Changes to a minibinder against an OmpA family protein

The target is an OmpA family protein from Streptomycetaceae, possibly a single domain of it: MDPNDPDLKMPDGGTLGPSKVLDIVQVVEDLGGEERREDSNADIKFALQAEVLFGKDSAKLSSAANARIAAIAEEIKKQNATKVRVFGFTDNLGSSAHGDVLSKQRADAVHGVLSKELGPTVTYEIRGYGEQYPIASNSNEEGRKKNRRVEVSFPRGEGS

The starting minibinder has 80 residues: GQYLVTIFRKDGVFNFLVTPDKDDIIRIRDEDLNLEYQIDLNPKPGEPITARIYPKLPKKDKKKKLYSTDFEITLQPVIQ

Predicted structure:
């Protein structure tokens, strides 16, 4: 506690627990949030909205999606990452079971492009999480768009 | 419950006594750097709690970049 910080006040009867240094993530989004990049010391994560990647209720990639996925593959090569996570997500509309299937199919489709770009030395964890782990409110369409996404994440670093 | 968030920067050390919102997210606005710090206390299982930095830079200042090595952020719960 900085004794020269006059705005810092402890509640009555409160004590401070152990100090934990947090990993820091810098977030950069394009207009509309169609693509988001999160950089931490350990990992890089890309989140792409499903509407940029697929048609409605589809796991078929659009032609525009390939360029975005190829750019992610180039970053994976730059970091010399050998393990990549590809996770799919939906909003909360429709059945949970449908969301689980669709989110996995979407993650699989993105994986298909990545694996062609990166070759057999990269391993993948591929999951469909359905409506779990929303990143925005499901109560409006703007939030639901953000939740309908595929995340691609991999370690930062060097291959040595 | 409440938390003490300490932000270490080259230009100083800043302390915030904060309460998470209803979604267990701590939000701290940094007016000097025009950014927001967000700490989600309920990450996915197996993932650590992180501090997310959202730049709110004006359009004309887009080339100004913030790197994770420019900050150290600590979190302490207030124990009652």
């Amino acid at each position: 506690m900085d004794p020269n910080d006059p705005d810092l006040k402890m509640p009555d009867g409160g004590t401070l627990g152990p100090s934990k240094v947090l990993d820091i993530v810098q977030v950069v989004e394009d207009l509309g949030g169609e693509e988001r990049r999160e950089d931490s010391n350990a990992d890089i994560k890309f989140a792409l909205q499903a509407e940029v990647l697929f048609g409605k209720d589809s796991a078929k990639l659009s032609s525009a999606a390939n360029a975005r996925i190829a750019a992610i593959a180039e970053e994976i090569k730059k970091q010399n990452a050998t393990k990549v996570r590809v996770f799919g997500f939906t909003d909360n509309l429709g059945s949970s079971a449908h969301g689980d299937v669709l989110s996995k199919q979407r993650a699989d489709a993105v994986h298909g492009v990545l694996s062609k770009e990166l070759g057999p030395t990269v391993t993948y964890e591929i999951r469909g999480y359905g409506e779990q782990y929303p990143i925005a409110s499901n109560s409006n369409e703007e939030g639901r768009k953000k939740n309908r996404r595929v995340e691609v994440s991999f370690p930062r670093g060097e291959g040595s | 419950g409440q938390y003490l968030v300490t932000i270490f920067r080259k230009d100083g050390v800043f302390n915030f006594l904060v309460t998470p919102d209803k979604d267990d997210i701590i939000r701290i606005r940094d007016e000097d750097l025009n950014l927001e710090y967000q700490i989600d206390l309920n990450p996915k299982p197996g993932e650590p709690i992180t501090a997310r930095i959202y730049p709110k830079l004006p359009k004309k200042d887009k080339k100004k970049k913030l790197y994770s090595t420019d900050f150290e952020i600590t979190l302490q719960p207030v124990i009652q």

All structures here are modeled, and every effect on binding is a prediction rather than a measurement.

The first mutant changes the starting binder by L17->M, I39->A, R52->M and L75->F, and is predicted to bind worse. Binder M52 still lies against target V25 and V27 but lacks arginine's salt bridge to target E38, and the short A39 hardly reaches target L22. Either loss could explain the result, since M17 and F75 keep the old contacts. The starting design remains the running best.

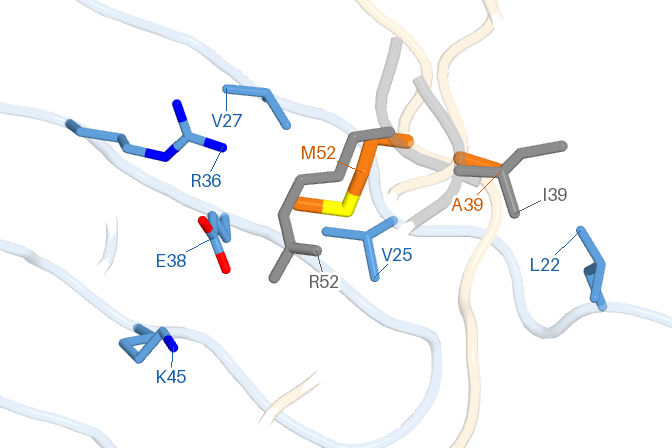
Binder R52->M and I39->A are shown with old side chains in gray, new ones in orange, and target L22, V25, V27 and E38 in blue. Each close-up shows one of several predicted models, with close polar atoms joined by dashes; the text follows the consensus of the predictions, so the two can differ.

Combining K44->E, A51->H, E72->D and P77->A is expected to reduce affinity sharply. No reliable bound structure emerges. In the running best, binder A51 pairs its backbone with target D23 and V25 beside target L22, where histidine may be too bulky. Glutamate at binder position 44 could also repel target E151, the lysine's salt-bridge partner.

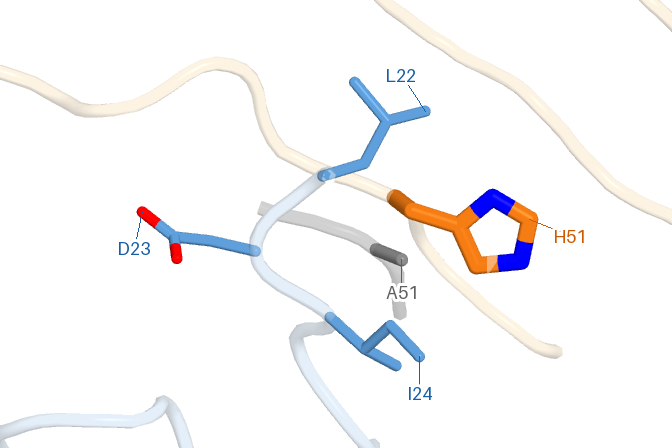
Binder A51->H is shown with target L22, D23 and I24.

A mutant with K44->G, L75->K, Q76->A and V78->R underperforms badly in silico and cannot be placed on the target with confidence. Binder L75 and V78, both in strand 6, ordinarily rest on target L22 and P11. Putting charges at these nonpolar contacts is a plausible cause, though no change is tested alone.

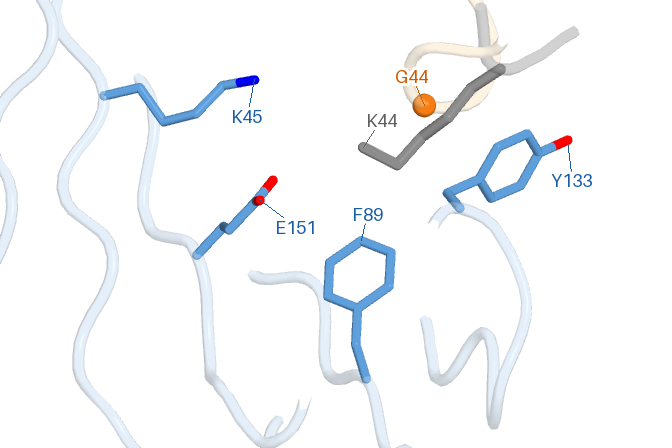
Binder K44->G is shown with target K45, F89, Y133 and E151.

The set A51->E, F71->H and L75->F is computed to be strongly unfavorable, again with no dependable complex. Binder F71 only grazes target I24, and F75 keeps its contacts in the first mutant. Suspicion therefore falls on E51, which would bring a larger, charged group next to target L22.

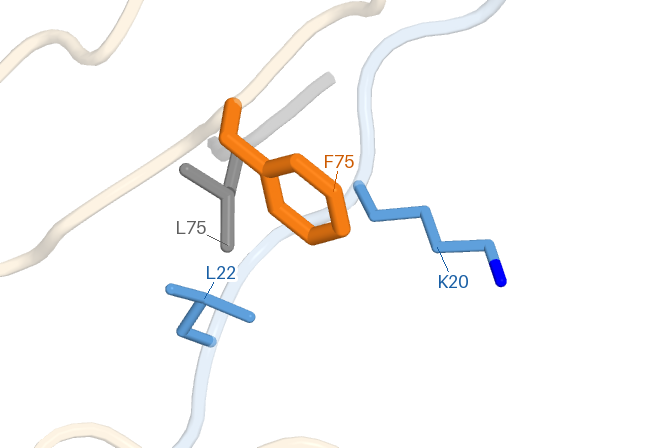
Binder L75->F is shown with target K20 and L22.

With L4->A, I73->L and Q80->E, predicted affinity is about the same. Binder L73 preserves both the backbone hydrogen bonding to target L22 and the contact with target I24, as suits a similar hydrophobic side chain. Binder A4 loses target L8 and most of its contact with L16, at no evident net cost. These changes are not kept.

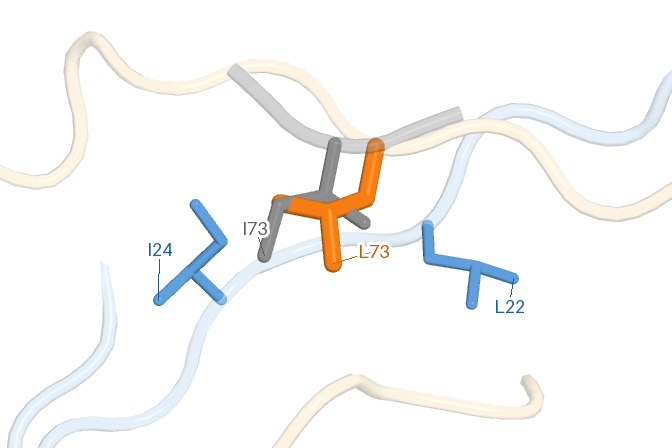
Binder I73->L is shown with target L22 and I24.

Together, I39->P, K44->N, I73->R and Q80->M are predicted to weaken binding greatly, and the binder's placement becomes uncertain. Binder I39 and I73 normally cover target L22 and I24. Proline may distort strand 4, and arginine is a poor match for that nonpolar surface, but their effects cannot be separated from the rest.

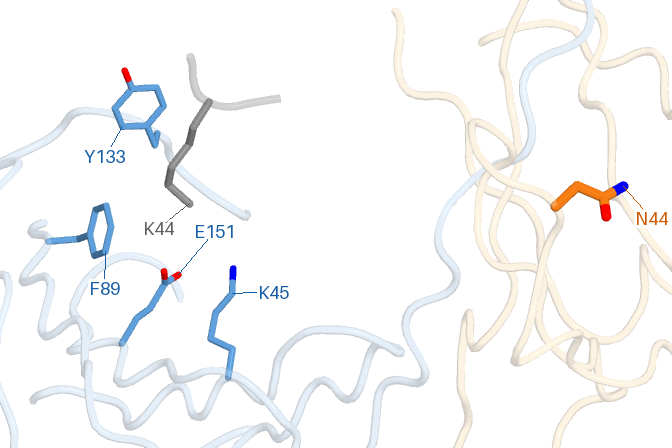
Binder K44->N, overlaid on the earlier design's pose, is shown with target K45, F89, Y133 and E151.

The mutant carrying Q2->L, T50->R and Y54->M is predicted to bind better. Binder R50, in strand 5, stays against target V25 and adds a salt bridge to target D43. Binder L2 settles onto target P11, which glutamine only brushes, while M54 keeps target V27 and also reaches R36. The new charge pair and the added packing may both help. This mutant becomes the running best.

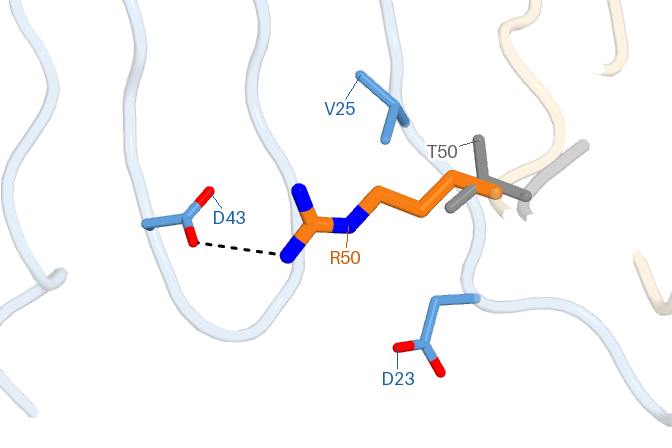
Binder T50->R is shown with target D23, V25 and D43.

Adding F14->Y, K44->P and L66->P is computed to be roughly neutral. In its loop, binder P44 retains target Y133 but gives up F87, F89 and the salt bridge to E151. It also removes a positive charge near target K45 and R149, and binder E47 now pairs with that K45, so gains and losses may cancel. Binder P66 touches target Q26, while Y14 makes no lasting contact. The running best is unchanged.

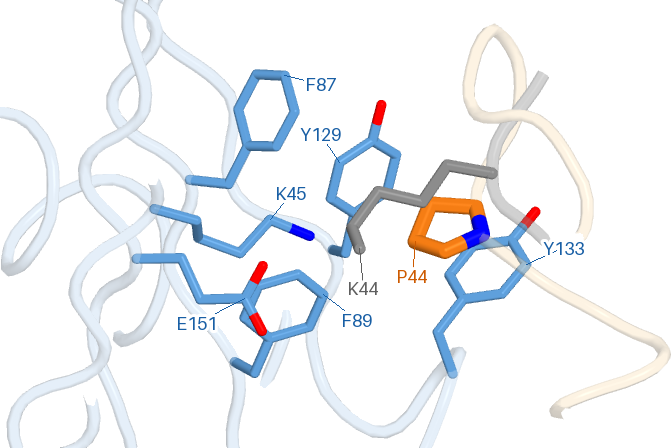
Binder K44->P is shown with target K45, F87, F89, Y133 and E151.

The changes D23->T, Y67->Q and V78->D are expected to reduce affinity substantially. The binder shifts, and none of the new residues holds onto the target. Previously, binder D23 meets target P134, binder Y67 lies along target Q26 to V28, and binder V78 sits on target M10 and P11. Aspartate probably suits that last, nonpolar patch poorly, although any of these losses could contribute.

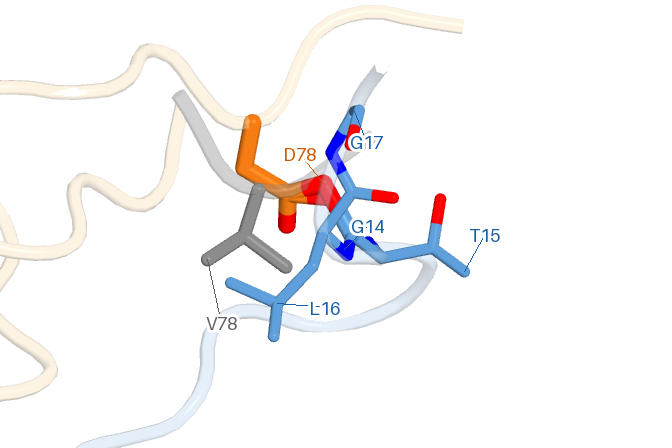
Binder V78->D is shown near target G14, T15, L16 and G17, with the old binder overlaid on the new pose.

A mutant with K22->E, D40->N and F71->R performs about as well as the running best in silico and is not carried forward. Binder E22 makes no stable contact, N40 just reaches target P134, and R71 skims target I24 as phenylalanine does. Such marginal contacts probably explain the tolerance.

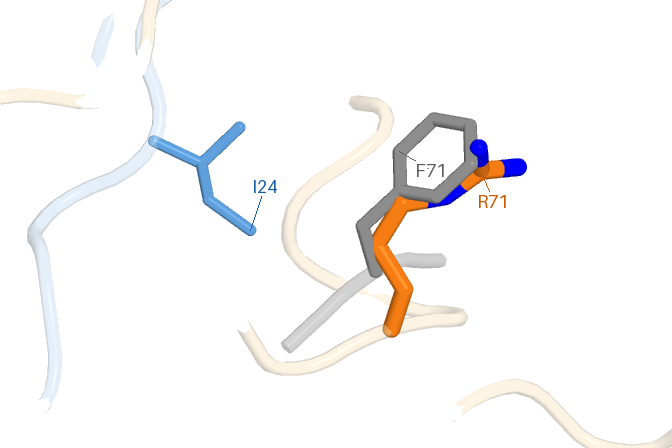
Binder F71->R is shown with target I24.

Introducing P45->D, L75->D, V78->T and I79->N is predicted to weaken binding severely, leaving no trustworthy model of the complex. In the running best, binder P45 contacts target Y133, while L75, V78 and I79 lie on target L22, M10 and P11, and G17, respectively. Making them all polar likely strips away the packing that supports strand 6 and the loop at position 45.

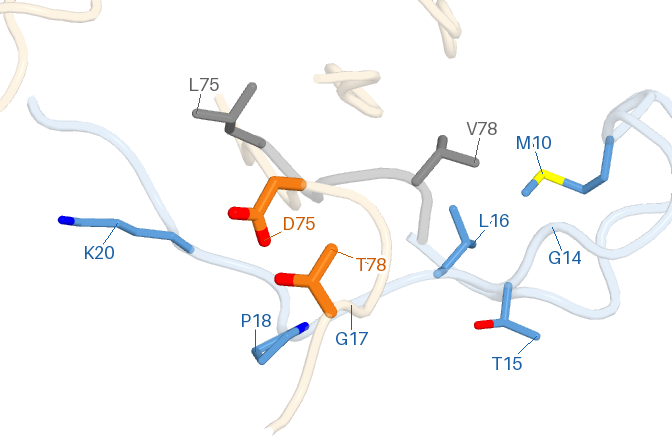
Binder L75->D and V78->T, overlaid on the earlier design's pose, are shown with target M10, L16, G17 and K20.

The combination D40->N, K44->P, L66->P and S68->V is expected to enhance affinity. Binder P44 trades lysine's mixed charge interactions for a seat among target F89, Y129 and Y133. Binder N40 hydrogen-bonds to the backbone of target P134, and binder I25, N42 and P45 gain packing nearby. Only V68 is untried before, yet it scarcely touches target Q26, so the benefit may depend on the combination. All four changes enter the running best.

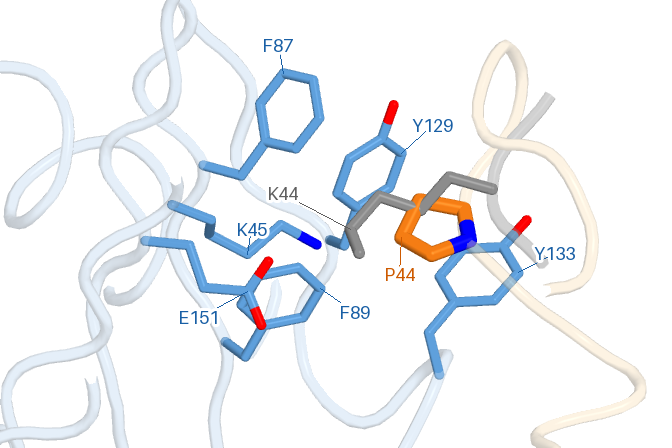
Binder K44->P is shown with target F87, F89, Y129, Y133 and E151.

Next, K22->E, D23->N and R52->Y are predicted to strengthen binding. Binder Y52 keeps arginine's packing against target V25, V27 and E38. It loses the salt bridge to E38 but no longer holds a positive charge near target R36 and K45, which may be a good trade. Binder E22 hydrogen-bonds to target S137 instead of S139, and binder N23 and R27 gain hydrogen bonds to the backbone of target A136 and I135. Credit cannot be divided among the changes, and all three join the running best.

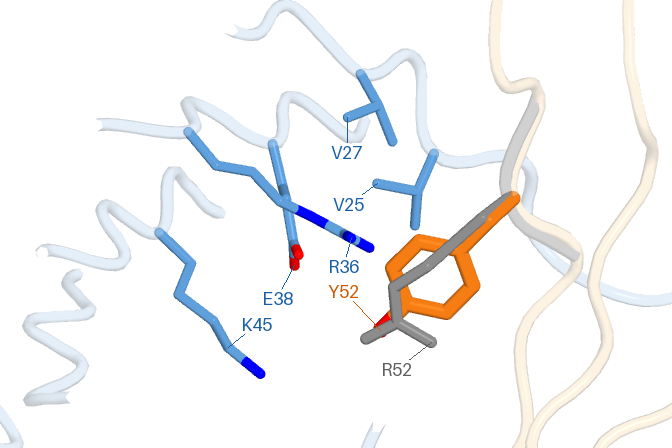
Binder R52->Y is shown with target V25, V27, R36, E38 and K45.

The mutant with N15->Y, N42->V, A51->H and Q76->G is predicted to bind far worse. Binder H51 loses alanine's backbone pairing with target D23 and V25 and its contact with L22, suggesting that the ring pries the strands apart. Binder G76 also loses glutamine's hydrogen bond to the backbone of target G17. New contacts from binder Y15 to target D2 and L8 evidently do not compensate.

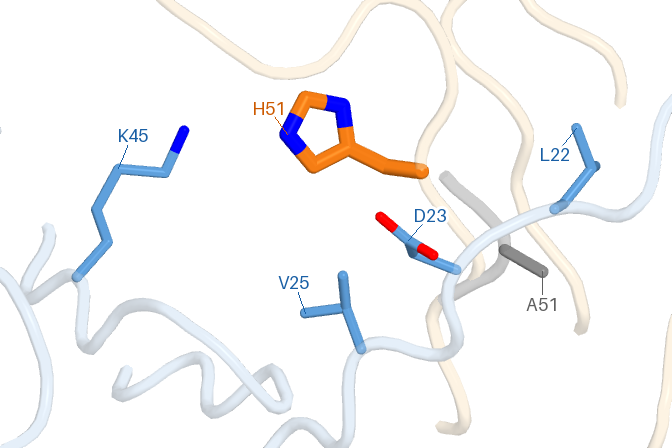
Binder A51->H is shown with target L22, D23, V25 and K45.

Making I39->V, A51->L and D61->E is computed to be highly unfavorable, and no convincing bound arrangement is found. The changes at binder positions 39 and 61 are conservative, which points toward L51. Since leucine is hydrophobic, the likely problem beside target L22 is size.

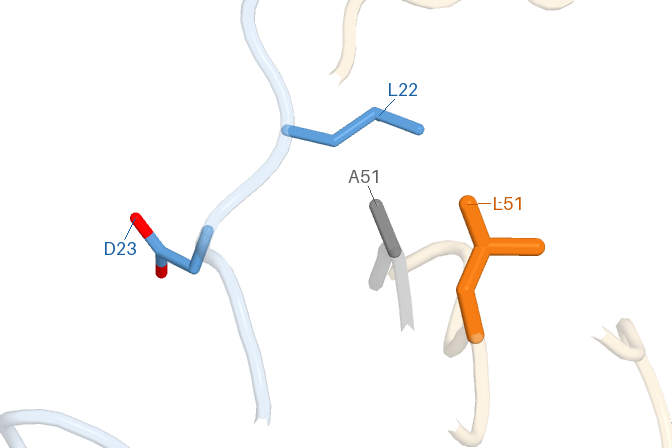
Binder A51->L, overlaid on the earlier design's pose, is shown with target L22 and D23.

A mutant bearing N15->K, R50->H, A51->T and K60->E underperforms the running best in silico. Binder T51 preserves the backbone pairing, unlike histidine, but no longer rests on target L22. Binder H50 lacks the salt bridge to target D43, and K15 loses asparagine's contact with target M1. Each loss may account for part of the decline.

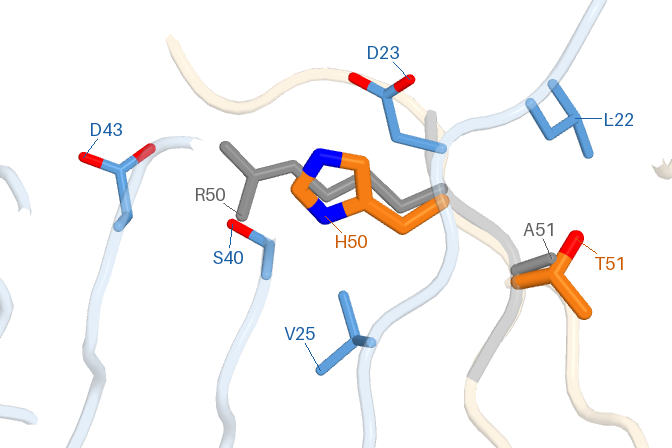
Binder R50->H and A51->T are shown with target L22, D23, V25 and D43.

With E47->K, K59->I and E72->Q, the binder is predicted to bind much worse. Its loop residue E47 forms salt bridges with target K45 and R85, whereas K47 pairs with target D43 and sits near the like charge of R85. Binder P44 also loses target F89 and Y129, so the charge reversal may unsettle the loop. Binder position 59 moves from target L31 to V28, and Q72 stays on target V21.

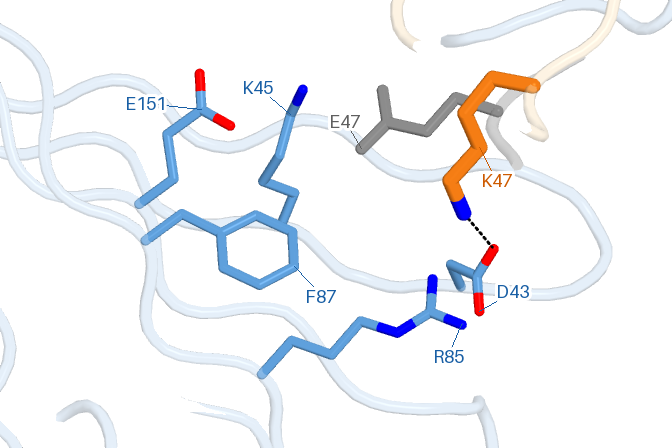
Binder E47->K is shown with target D43, K45, R85 and E151.

The set I39->S, G46->D, M54->N and I79->N is expected to reduce affinity greatly. The binder shifts on the target, with S39 losing target L22 and N54 losing target V27 and R36. Binder N79 keeps its backbone pairing with target T15 but leaves G17. The lost nonpolar packing probably outweighs gains such as a hydrogen bond from the backbone of binder D46 to target R85.

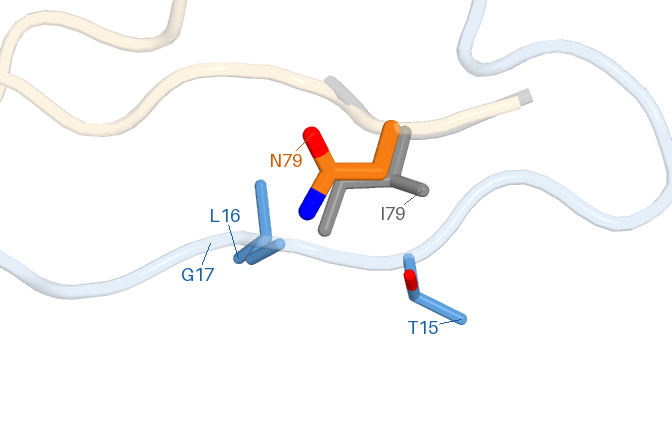
Binder I79->N is shown with target T15, L16 and G17.

The best design overall carries Q2->L, K22->E, D23->N, D40->N, K44->P, T50->R, R52->Y, Y54->M, L66->P and S68->V. It is predicted to bind far better than the start, and its interface is modeled with confidence.

Its sequence is: GLYLVTIFRKDGVFNFLVTPDENDIIRIRDEDLNLEYQINLNPPPGEPIRAYIMPKLPKKDKKKKPYVTDFEITLQPVIQ

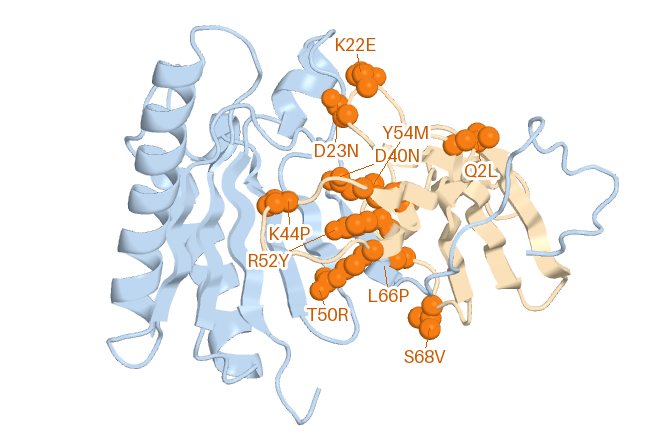
The final complex is shown with the target in pale blue, the binder in pale orange, and side chains that differ from the start as orange spheres.

Against this target, the predictions favor backbone pairing along target T15 to V27. Binder A51 and I53 pair with target D23, V25 and V27, while binder I73, L75, P77 and I79 pair with target L22, K20, G17 and T15. Position 51 appears to need a small side chain, as every mutant with something larger than alanine fares worse. Hydrophobic residues are favored at binder 39, 73 and 75 around target L22 and I24, at 54 against target V27, and at 2 and 78 by target P11 and M10.

Around that core, the predictions favor binder arginine at 50 for target D43, glutamate at 47 for target K45 and R85, and uncharged tyrosine at 52 among the target's mixed charges. They also accommodate proline at binder 44 against the target's aromatic rings, and favor hydrogen-bonding groups at binder 22, 23 and 27 along target I135 to S137. These preferences are inferred from changes made in groups. They argue against bulk at binder 51, a positive charge at 47, and polar or charged replacements at 39, 54, 73, 75, 78 and 79.